A phenylalanine on a loop, lying between the binder's first helix and its fourth strand, was the landmark of this site. It belonged to the target, a DUF4265 domain-containing protein from Hymenobacteraceae, against which variants of a 91-residue minibinder were compared. Every structure and outcome here was predicted by computer, and none was measured at the bench.

Target sequence: MSKNTQGHKIIFRFHSDLFGKEITETLWALEVDASQNLYQIDSIPTFAPLIATEDVVRAEFDAMEEGLLYKETVTPSGNSTIQVIRQNEDTPLLDLRKRFAELGCVSEEVNEDFFVLEVPMNVNYAVVKEVLDELEEQEEVEYAEPSLSDVHREQTGG

Starting binder: MSRSERWHLKRLRVELRFVSKLFPYAEWAFRNLRNPVLVVFLGPARVTFRRDAGRDTLTIRMVSGPHGNKVYVTFTGADFQALKRRAARLR

Co-folded model of the target and the binder:
């Protein structure tokens, strides 16, 4: 966390095919340049599509939402966002999270079976994906890639 | 199946696995709550079920993380039944 950098919640409204309707997620962000409505995302999205940590986004106050409403991503960070659900109750969630931390990733627990993973731009996603695929084949997890940066997409052949 | 379609299906499956943990509470709230709030803790997440019987809606609000990030959706009984039908087709 940057010293003296002001934090804000950014409201994301987006369509969810699962729910069949628009849903809302708020994410914590650090002010980059409020006069230009620029903020840097500082939490790992749970559902918001195509958003990753450190993305610089434009957000504007919306009277209906009574807060800063996401408008567009201005500068993608190159980080990626992965959703991971534990399938084996005998495997501690912390053990799974530690395995990805050892690869250089950051994660946030959402509930006792679900965590979201930040894959930093400088981490080779091919290595991370190999572990994800192994765990999925072993029925330890299911995972999805709601935001895969261009860099990470190229590392896994698209 | 195309790569795009496979990617989309995986995402739906993961998100369904997460949301399905909430189904019993949502079912109960639709049947039993008139206006009070049901609060459930699922690990570090605080999940609130707010029933509005007059509008026949249920709002699910999940708050987690050190900054109180939240996800929320409001749906009718019909919306919830449609969600359950989609969940059955994905399983």
């Amino acid at each position: 966390m940057s010293k003296n950098t002001q934090g804000h919640k950014i409201i994301f409204r987006f369509h969810s095919d699962l729910f069949g309707k628009e849903i809302t997620e708020t994410l914590w962000a650090l002010e980059v340049d409020a006069s230009q409505n620029l903020y840097q995302i500082d939490s790992i999205p749970t559902f918001a599509p195509l958003i990753a940590t450190e993305d610089v986004v434009r957000a504007e106050f919306d009277a209906m939402e009574e807060g800063l409403l996401y408008k567009e991503t201005v500068t993608p960070s190159g980080n990626s966002t992965i959703q991971v659900i534990r399938q084996n109750e005998d495997t501690p969630l912390l053990d799974l999270r530690k395995r990805f931390a050892e690869l250089g990733c950051v994660s946030e627990e959402v509930n006792e079976d679900f965590f979201v993973l930040e894959v930093p731009m400088n981490v080779n996603y091919a290595v991370v994906k190999e572990v994800l695929d192994e765990l999925e084949e072993q029925e330890e997890v299911e995972y999805a890639e709601p935001s895969l940066s261009d860099v990470h997409r190229e590392q896994t052949g698209g | 199946m195309s790569r795009s379609e496979r990617w989309h299906l995986k995402r739906l499956r993961v998100e369904l696995r997460f949301v399905s943990k909430l189904f019993p509470y949502a079912e109960w709230a639709f049947r039993n709550l008139r206006n009070p709030v049901l609060v459930v803790f699922l690990g570090p997440a605080r999940v609130t079920f707010r029933r509005d019987a007059g509008r026949d809606t249920l709002t699910i609000r999940m708050v987690s993380g050190p900054h109180g990030n939240k996800v929320y959706v409001t749906f009718t009984g019909a919306d919830f039944q449609a969600l359950k039908r989609r969940a059955a087709r994905l399983r």

That landmark was target Phe47. The binder's first helix lay across it, the fourth strand paired with the target's backbone at Thr24 and Thr26, and the second helix met target Leu18 and Phe19. All mutations were made in the binder, each trial starting from the running best.

Trial 1 combined p.Arg17Phe and p.His67Leu. The arginine had rested against target Ile85 and Gln87, and the histidine against target Trp28. The takeaway was that predicted binding deteriorated. Binder Phe17 traded target Gln87 for Asp113, while binder Leu67 shifted its backbone hydrogen bond from target Lys9 to Trp28. The first helix also lost hydrogen bonds to target Gln83 and Tyr143, a plausible cost that could not be pinned on either mutation.

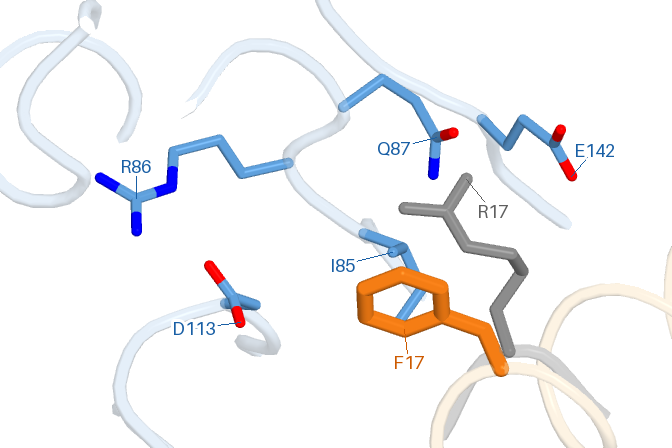
Binder p.Arg17Phe near target Ile85, Gln87 and Asp113, with the old side chain gray, the new one orange and target residues blue. Throughout, dashed lines are the polar contacts of just the one model drawn; the text counts only contacts that most of the models share.

Trial 2 made p.His8Ser, replacing a histidine hydrogen-bonded to target Asp17. This first-helix mutation left modelled binding about as it was, and was not kept. Serine found no lasting partner, suggesting that the histidine's bond was dispensable.

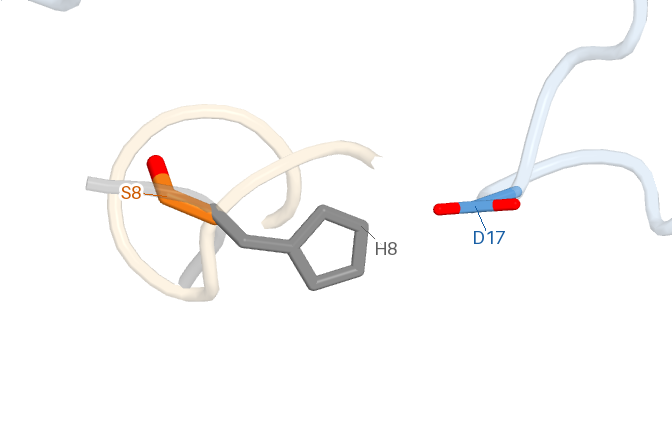
Binder p.His8Ser beside target Asp17.

Trial 3 introduced p.Val14Tyr where valine had nestled among target Ile85, Glu142, Tyr143 and Ala144. The mutation greatly weakened predicted binding. The complex could not be modelled reliably, so the new contacts were unknown, but a tyrosine ring probably overfilled a space suited to valine.

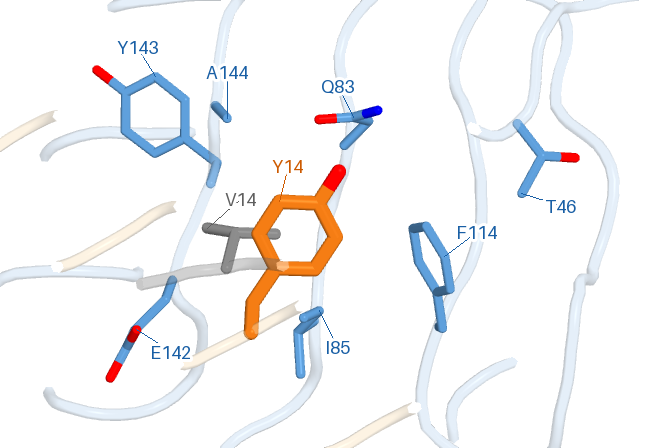
Binder p.Val14Tyr among target Ile85, Phe114, Tyr143 and Ala144.

Trial 4 tested p.Trp7Arg, early in the first helix, where tryptophan had hydrogen-bonded to target Glu145. Compared with the running best, it produced tighter computed binding and was carried forward. Arginine formed a salt bridge with that glutamate and a hydrogen bond to the backbone of target Gly158. Its long, flexible, polar side chain likely suited this charged patch.

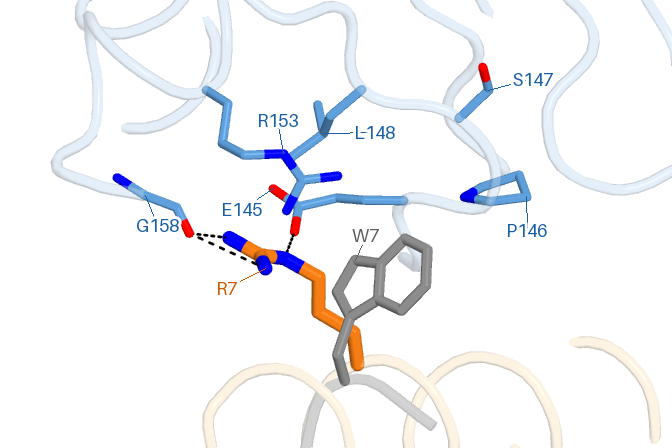
Binder p.Trp7Arg near target Glu145, Leu148, Arg153 and Gly158.

Trial 5 made p.Phe75Val on the fourth strand, where the ring had touched target Phe19 and Lys21. Here predicted binding held steady, and the running best stood. Valine still reached target Phe19, so a smaller hydrophobic group seemed sufficient.

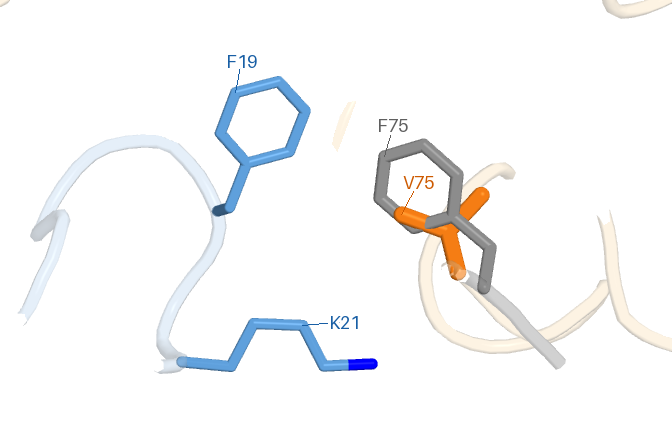
Binder p.Phe75Val beside target Phe19 and Lys21.

Trial 6 paired p.Tyr72Glu with p.Phe75Leu, removing rings that had lain against target Thr24 and target Phe19 and Lys21, respectively. This double mutation strengthened modelled binding, and both changes were kept. Binder Glu72 preserved the backbone pairing with target Thr24, which needs no ring, while binder Leu75 only grazed its neighbors. Contacts were lost rather than gained, so they did not explain the improvement.

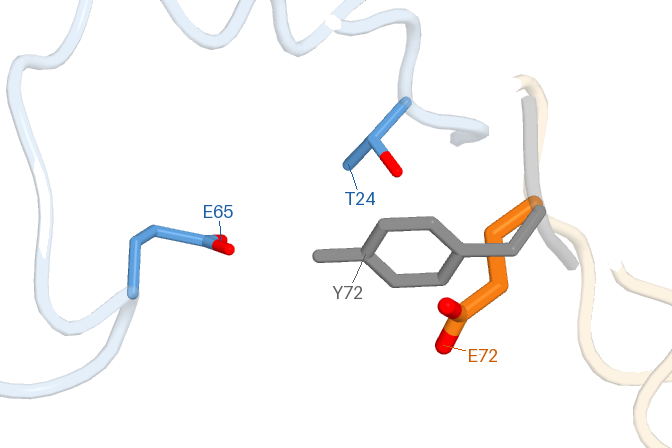
Binder p.Tyr72Glu near target Thr24 and Glu65.

Trial 7 brought p.Asn69Ser and p.Asp79Glu. The asparagine had touched target Leu27 and hydrogen-bonded to target Ser43, and the aspartate had formed a salt bridge with target Lys21. Together they weakened predicted binding. The bridge survived, but binder Ser69 bonded to target Glu25 and Thr46 instead, and binder His67 came off target Trp28. The shorter serine may have unsettled this end of the strand, though it was never tested alone.

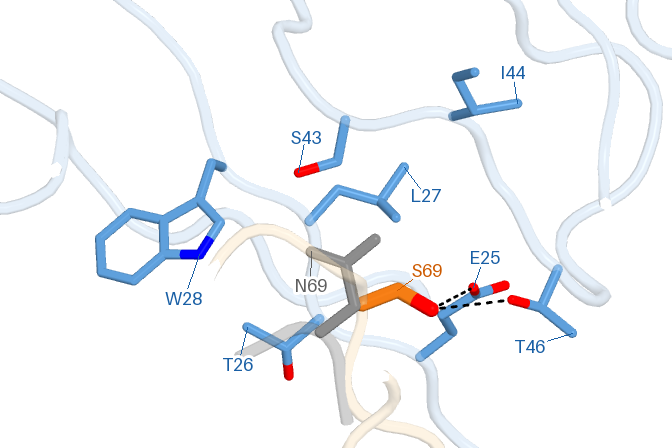
Binder p.Asn69Ser among target Glu25, Leu27, Ser43 and Thr46.

Trial 8 tried p.Glu72Ser and p.Leu75Arg. The glutamate's backbone had paired with target Thr24, and the leucine had brushed target Phe19 and Lys21. Against the running best, computed binding was far looser. The pairing held, and binder Arg75 hydrogen-bonded to the backbone of target Phe19. However, its positive charge sat near target Lys21, which lost its salt bridge to binder Asp79, making repulsion a likely contributor.

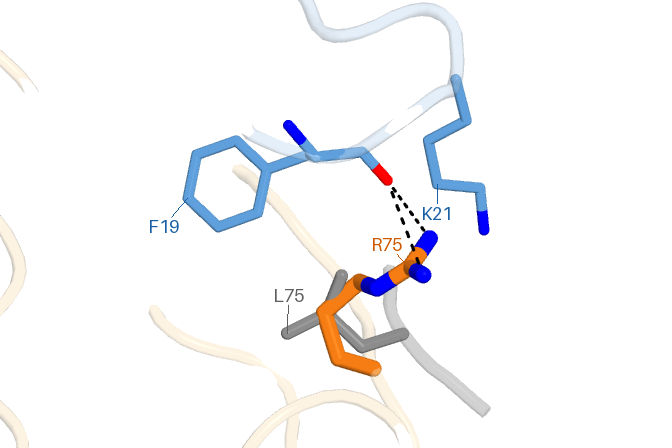
Binder p.Leu75Arg beside target Phe19 and Lys21.

Trial 9 combined p.Lys10Tyr and p.Leu16Phe. The lysine had made a salt bridge with target Glu136 and a hydrogen bond to the backbone of target Tyr143, while the leucine had leaned on target Leu18. The upshot was that predicted binding deteriorated. Both new rings made only glancing contact. Losing the lysine's polar bonds probably mattered, although extra bulk at position 16 could have contributed.

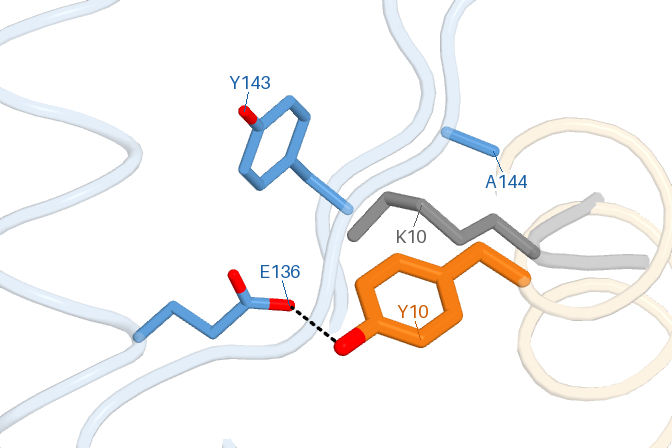
Binder p.Lys10Tyr near target Glu136, Tyr143 and Ala144.

Trial 10 joined p.Ser64Ala to p.Leu75Lys. The serine had skimmed target Val110, as the leucine had target Phe19 and Lys21. These strand mutations sharply weakened modelled binding. Binder Ala64 settled against target Val110 and binder Lys75 bonded to the backbone of target Phe19, but binder Val73 and Asp79 lost their packing against target Lys21. As in trial 8, a positive residue at position 75 seemed to disturb that lysine.

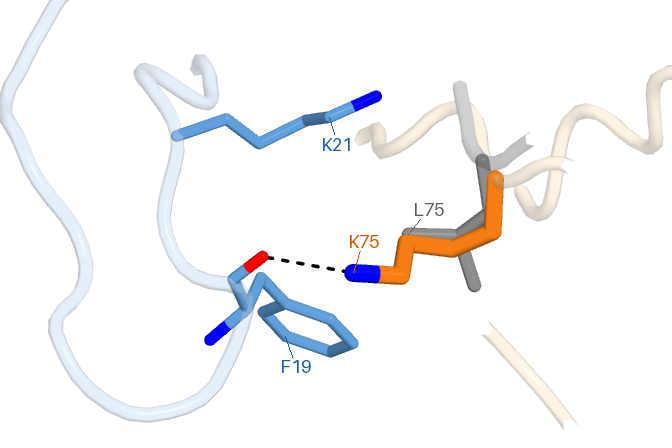
Binder p.Leu75Lys beside target Phe19 and Lys21.

Trial 11 tested p.Arg7Glu with p.His67Arg. The original arginine had engaged target Glu145, Leu148 and Gly158, and the histidine target Trp28. The pair left predicted binding essentially unchanged and was not adopted. Binder Glu7 sat near the like-charged target Glu145 but formed a salt bridge with target Arg153, while binder Arg67 bridged to target Asp42. Perhaps position 7 could use either charge, or the two mutations offset each other.

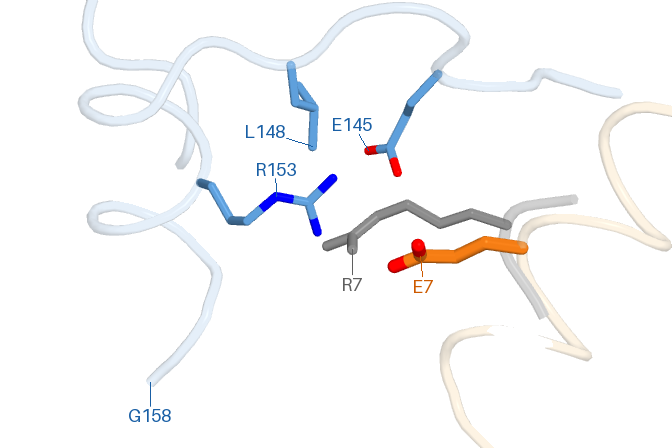
Binder p.Arg7Glu near target Glu145 and Arg153.

Trial 12 made p.Arg7Ile and p.Leu83Glu, changing that same arginine and a second-helix leucine resting on target Leu18 and Phe19. Relative to the running best, they produced much looser computed binding. Binder Ile7 had no stable contact, and binder Glu83 pressed a charge against the hydrophobic pair. Either the lost polar bonds or the cost of stripping water from glutamate could account for the drop.

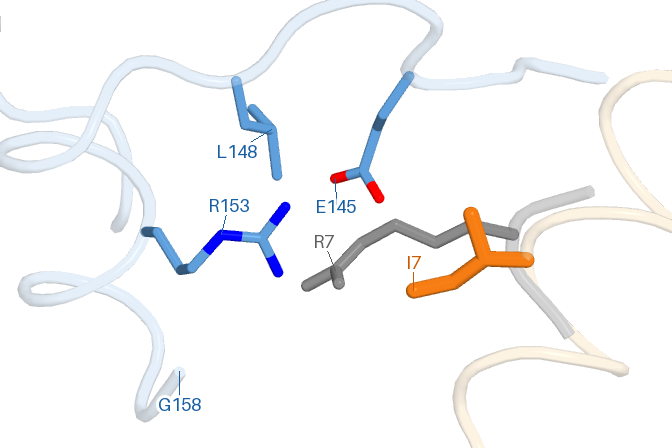
Binder p.Arg7Ile near target Glu145, Leu148 and Gly158.

Trial 13 paired p.Leu16Ala with p.Ala45Leu. The leucine had contacted target Leu18, while the alanine, on the second strand, had scarcely reached target Val110. This time predicted binding improved, and both mutations joined the running best. Binder Ala16 still touched target Leu18, and binder Leu45 lay against target Val110 and Asn111. Filling that gap plausibly helped, but neither mutation was isolated.

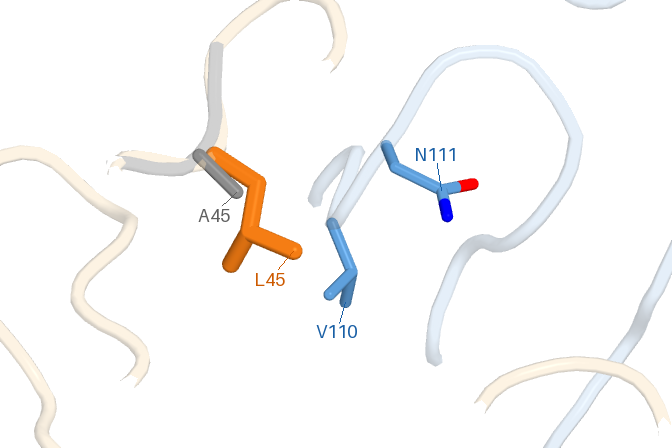
Binder p.Ala45Leu beside target Val110 and Asn111.

Trial 14 introduced p.Phe18Trp and p.Val71Phe. The phenylalanine had sat among target Phe47, Val110, Asn111 and Phe114, and the valine against target Glu25 and Phe47. These enlargements weakened modelled binding. Binder Trp18 lost target Val110, while binder Phe71 exchanged target Glu25 for Phe19 and Ile23. The space around target Phe47 may already have been well filled.

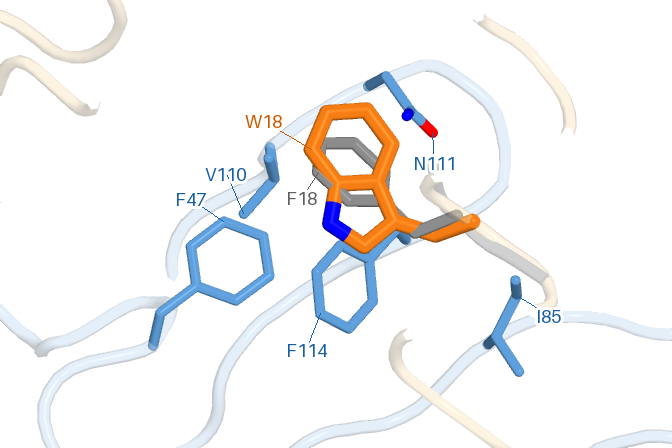
Binder p.Phe18Trp among target Phe47, Val110, Asn111 and Phe114.

Trial 15 made p.Lys70Val, where lysine had both touched target Thr26 and paired with its backbone. The mutation left predicted binding roughly unchanged and was not retained. Valine gave up the packing but kept the backbone hydrogen bond, which was probably the more useful interaction.

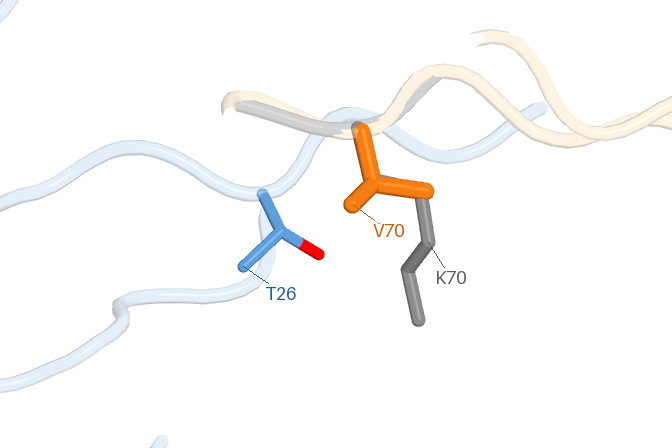
Binder p.Lys70Val beside target Thr26.

Trial 16 tested p.Leu83Ile at the leucine covering target Leu18 and Phe19. Computed binding was about equivalent to that of the running best, which stayed in place. Isoleucine touched only target Phe19, suggesting some freedom of shape for a hydrophobic residue here.

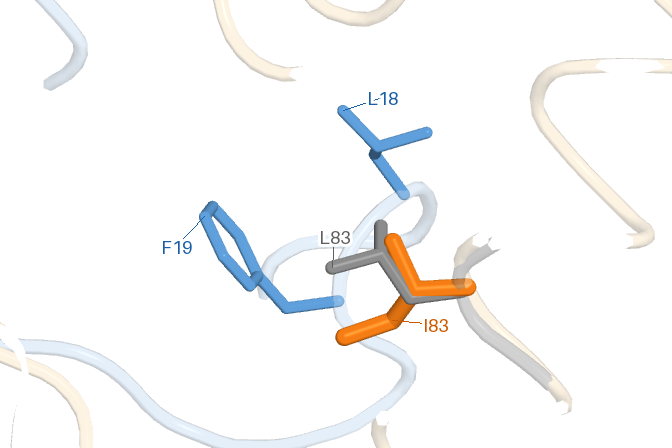
Binder p.Leu83Ile beside target Leu18 and Phe19.

The best design overall came from trial 13 and carried p.Trp7Arg, p.Leu16Ala, p.Ala45Leu, p.Tyr72Glu and p.Phe75Leu. It was predicted to bind far better than the starting binder, with a confidently modelled interface.

Final binder: MSRSERRHLKRLRVEARFVSKLFPYAEWAFRNLRNPVLVVFLGPLRVTFRRDAGRDTLTIRMVSGPHGNKVEVTLTGADFQALKRRAARLR

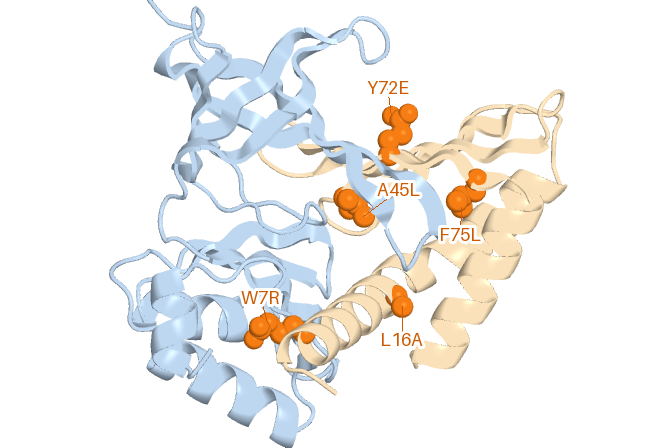
The whole final complex, with the target pale blue, the binder pale orange and side chains that differ from the start as orange spheres.

The predictions favored a first helix with a closely fitted hydrophobic center: a small Val14 against target Ile85 and Ala144, and Phe18 against target Phe47 and Phe114, supported by binder Val71 and Leu45 from the strands. Larger rings at position 14, or at 18 and 71 together, fared worse. Toward the helix's start, the preference was for long, charged side chains, with binder Lys10 reaching target Glu136 and binder Arg7 reaching the target's C-terminus.

Along the fourth strand, backbone pairing at binder positions 70 and 72 appeared to matter more than side-chain packing, and the best design kept Asn69 bonded to target Ser43. Near target Leu18, Phe19 and Lys21, the predictions favored hydrophobic residues at binder positions 75 and 83, with Asp79 supplying a salt bridge. Although the evidence came from paired mutations, it argued for avoiding a positive charge at position 75 and, more tentatively, a negative one at 83.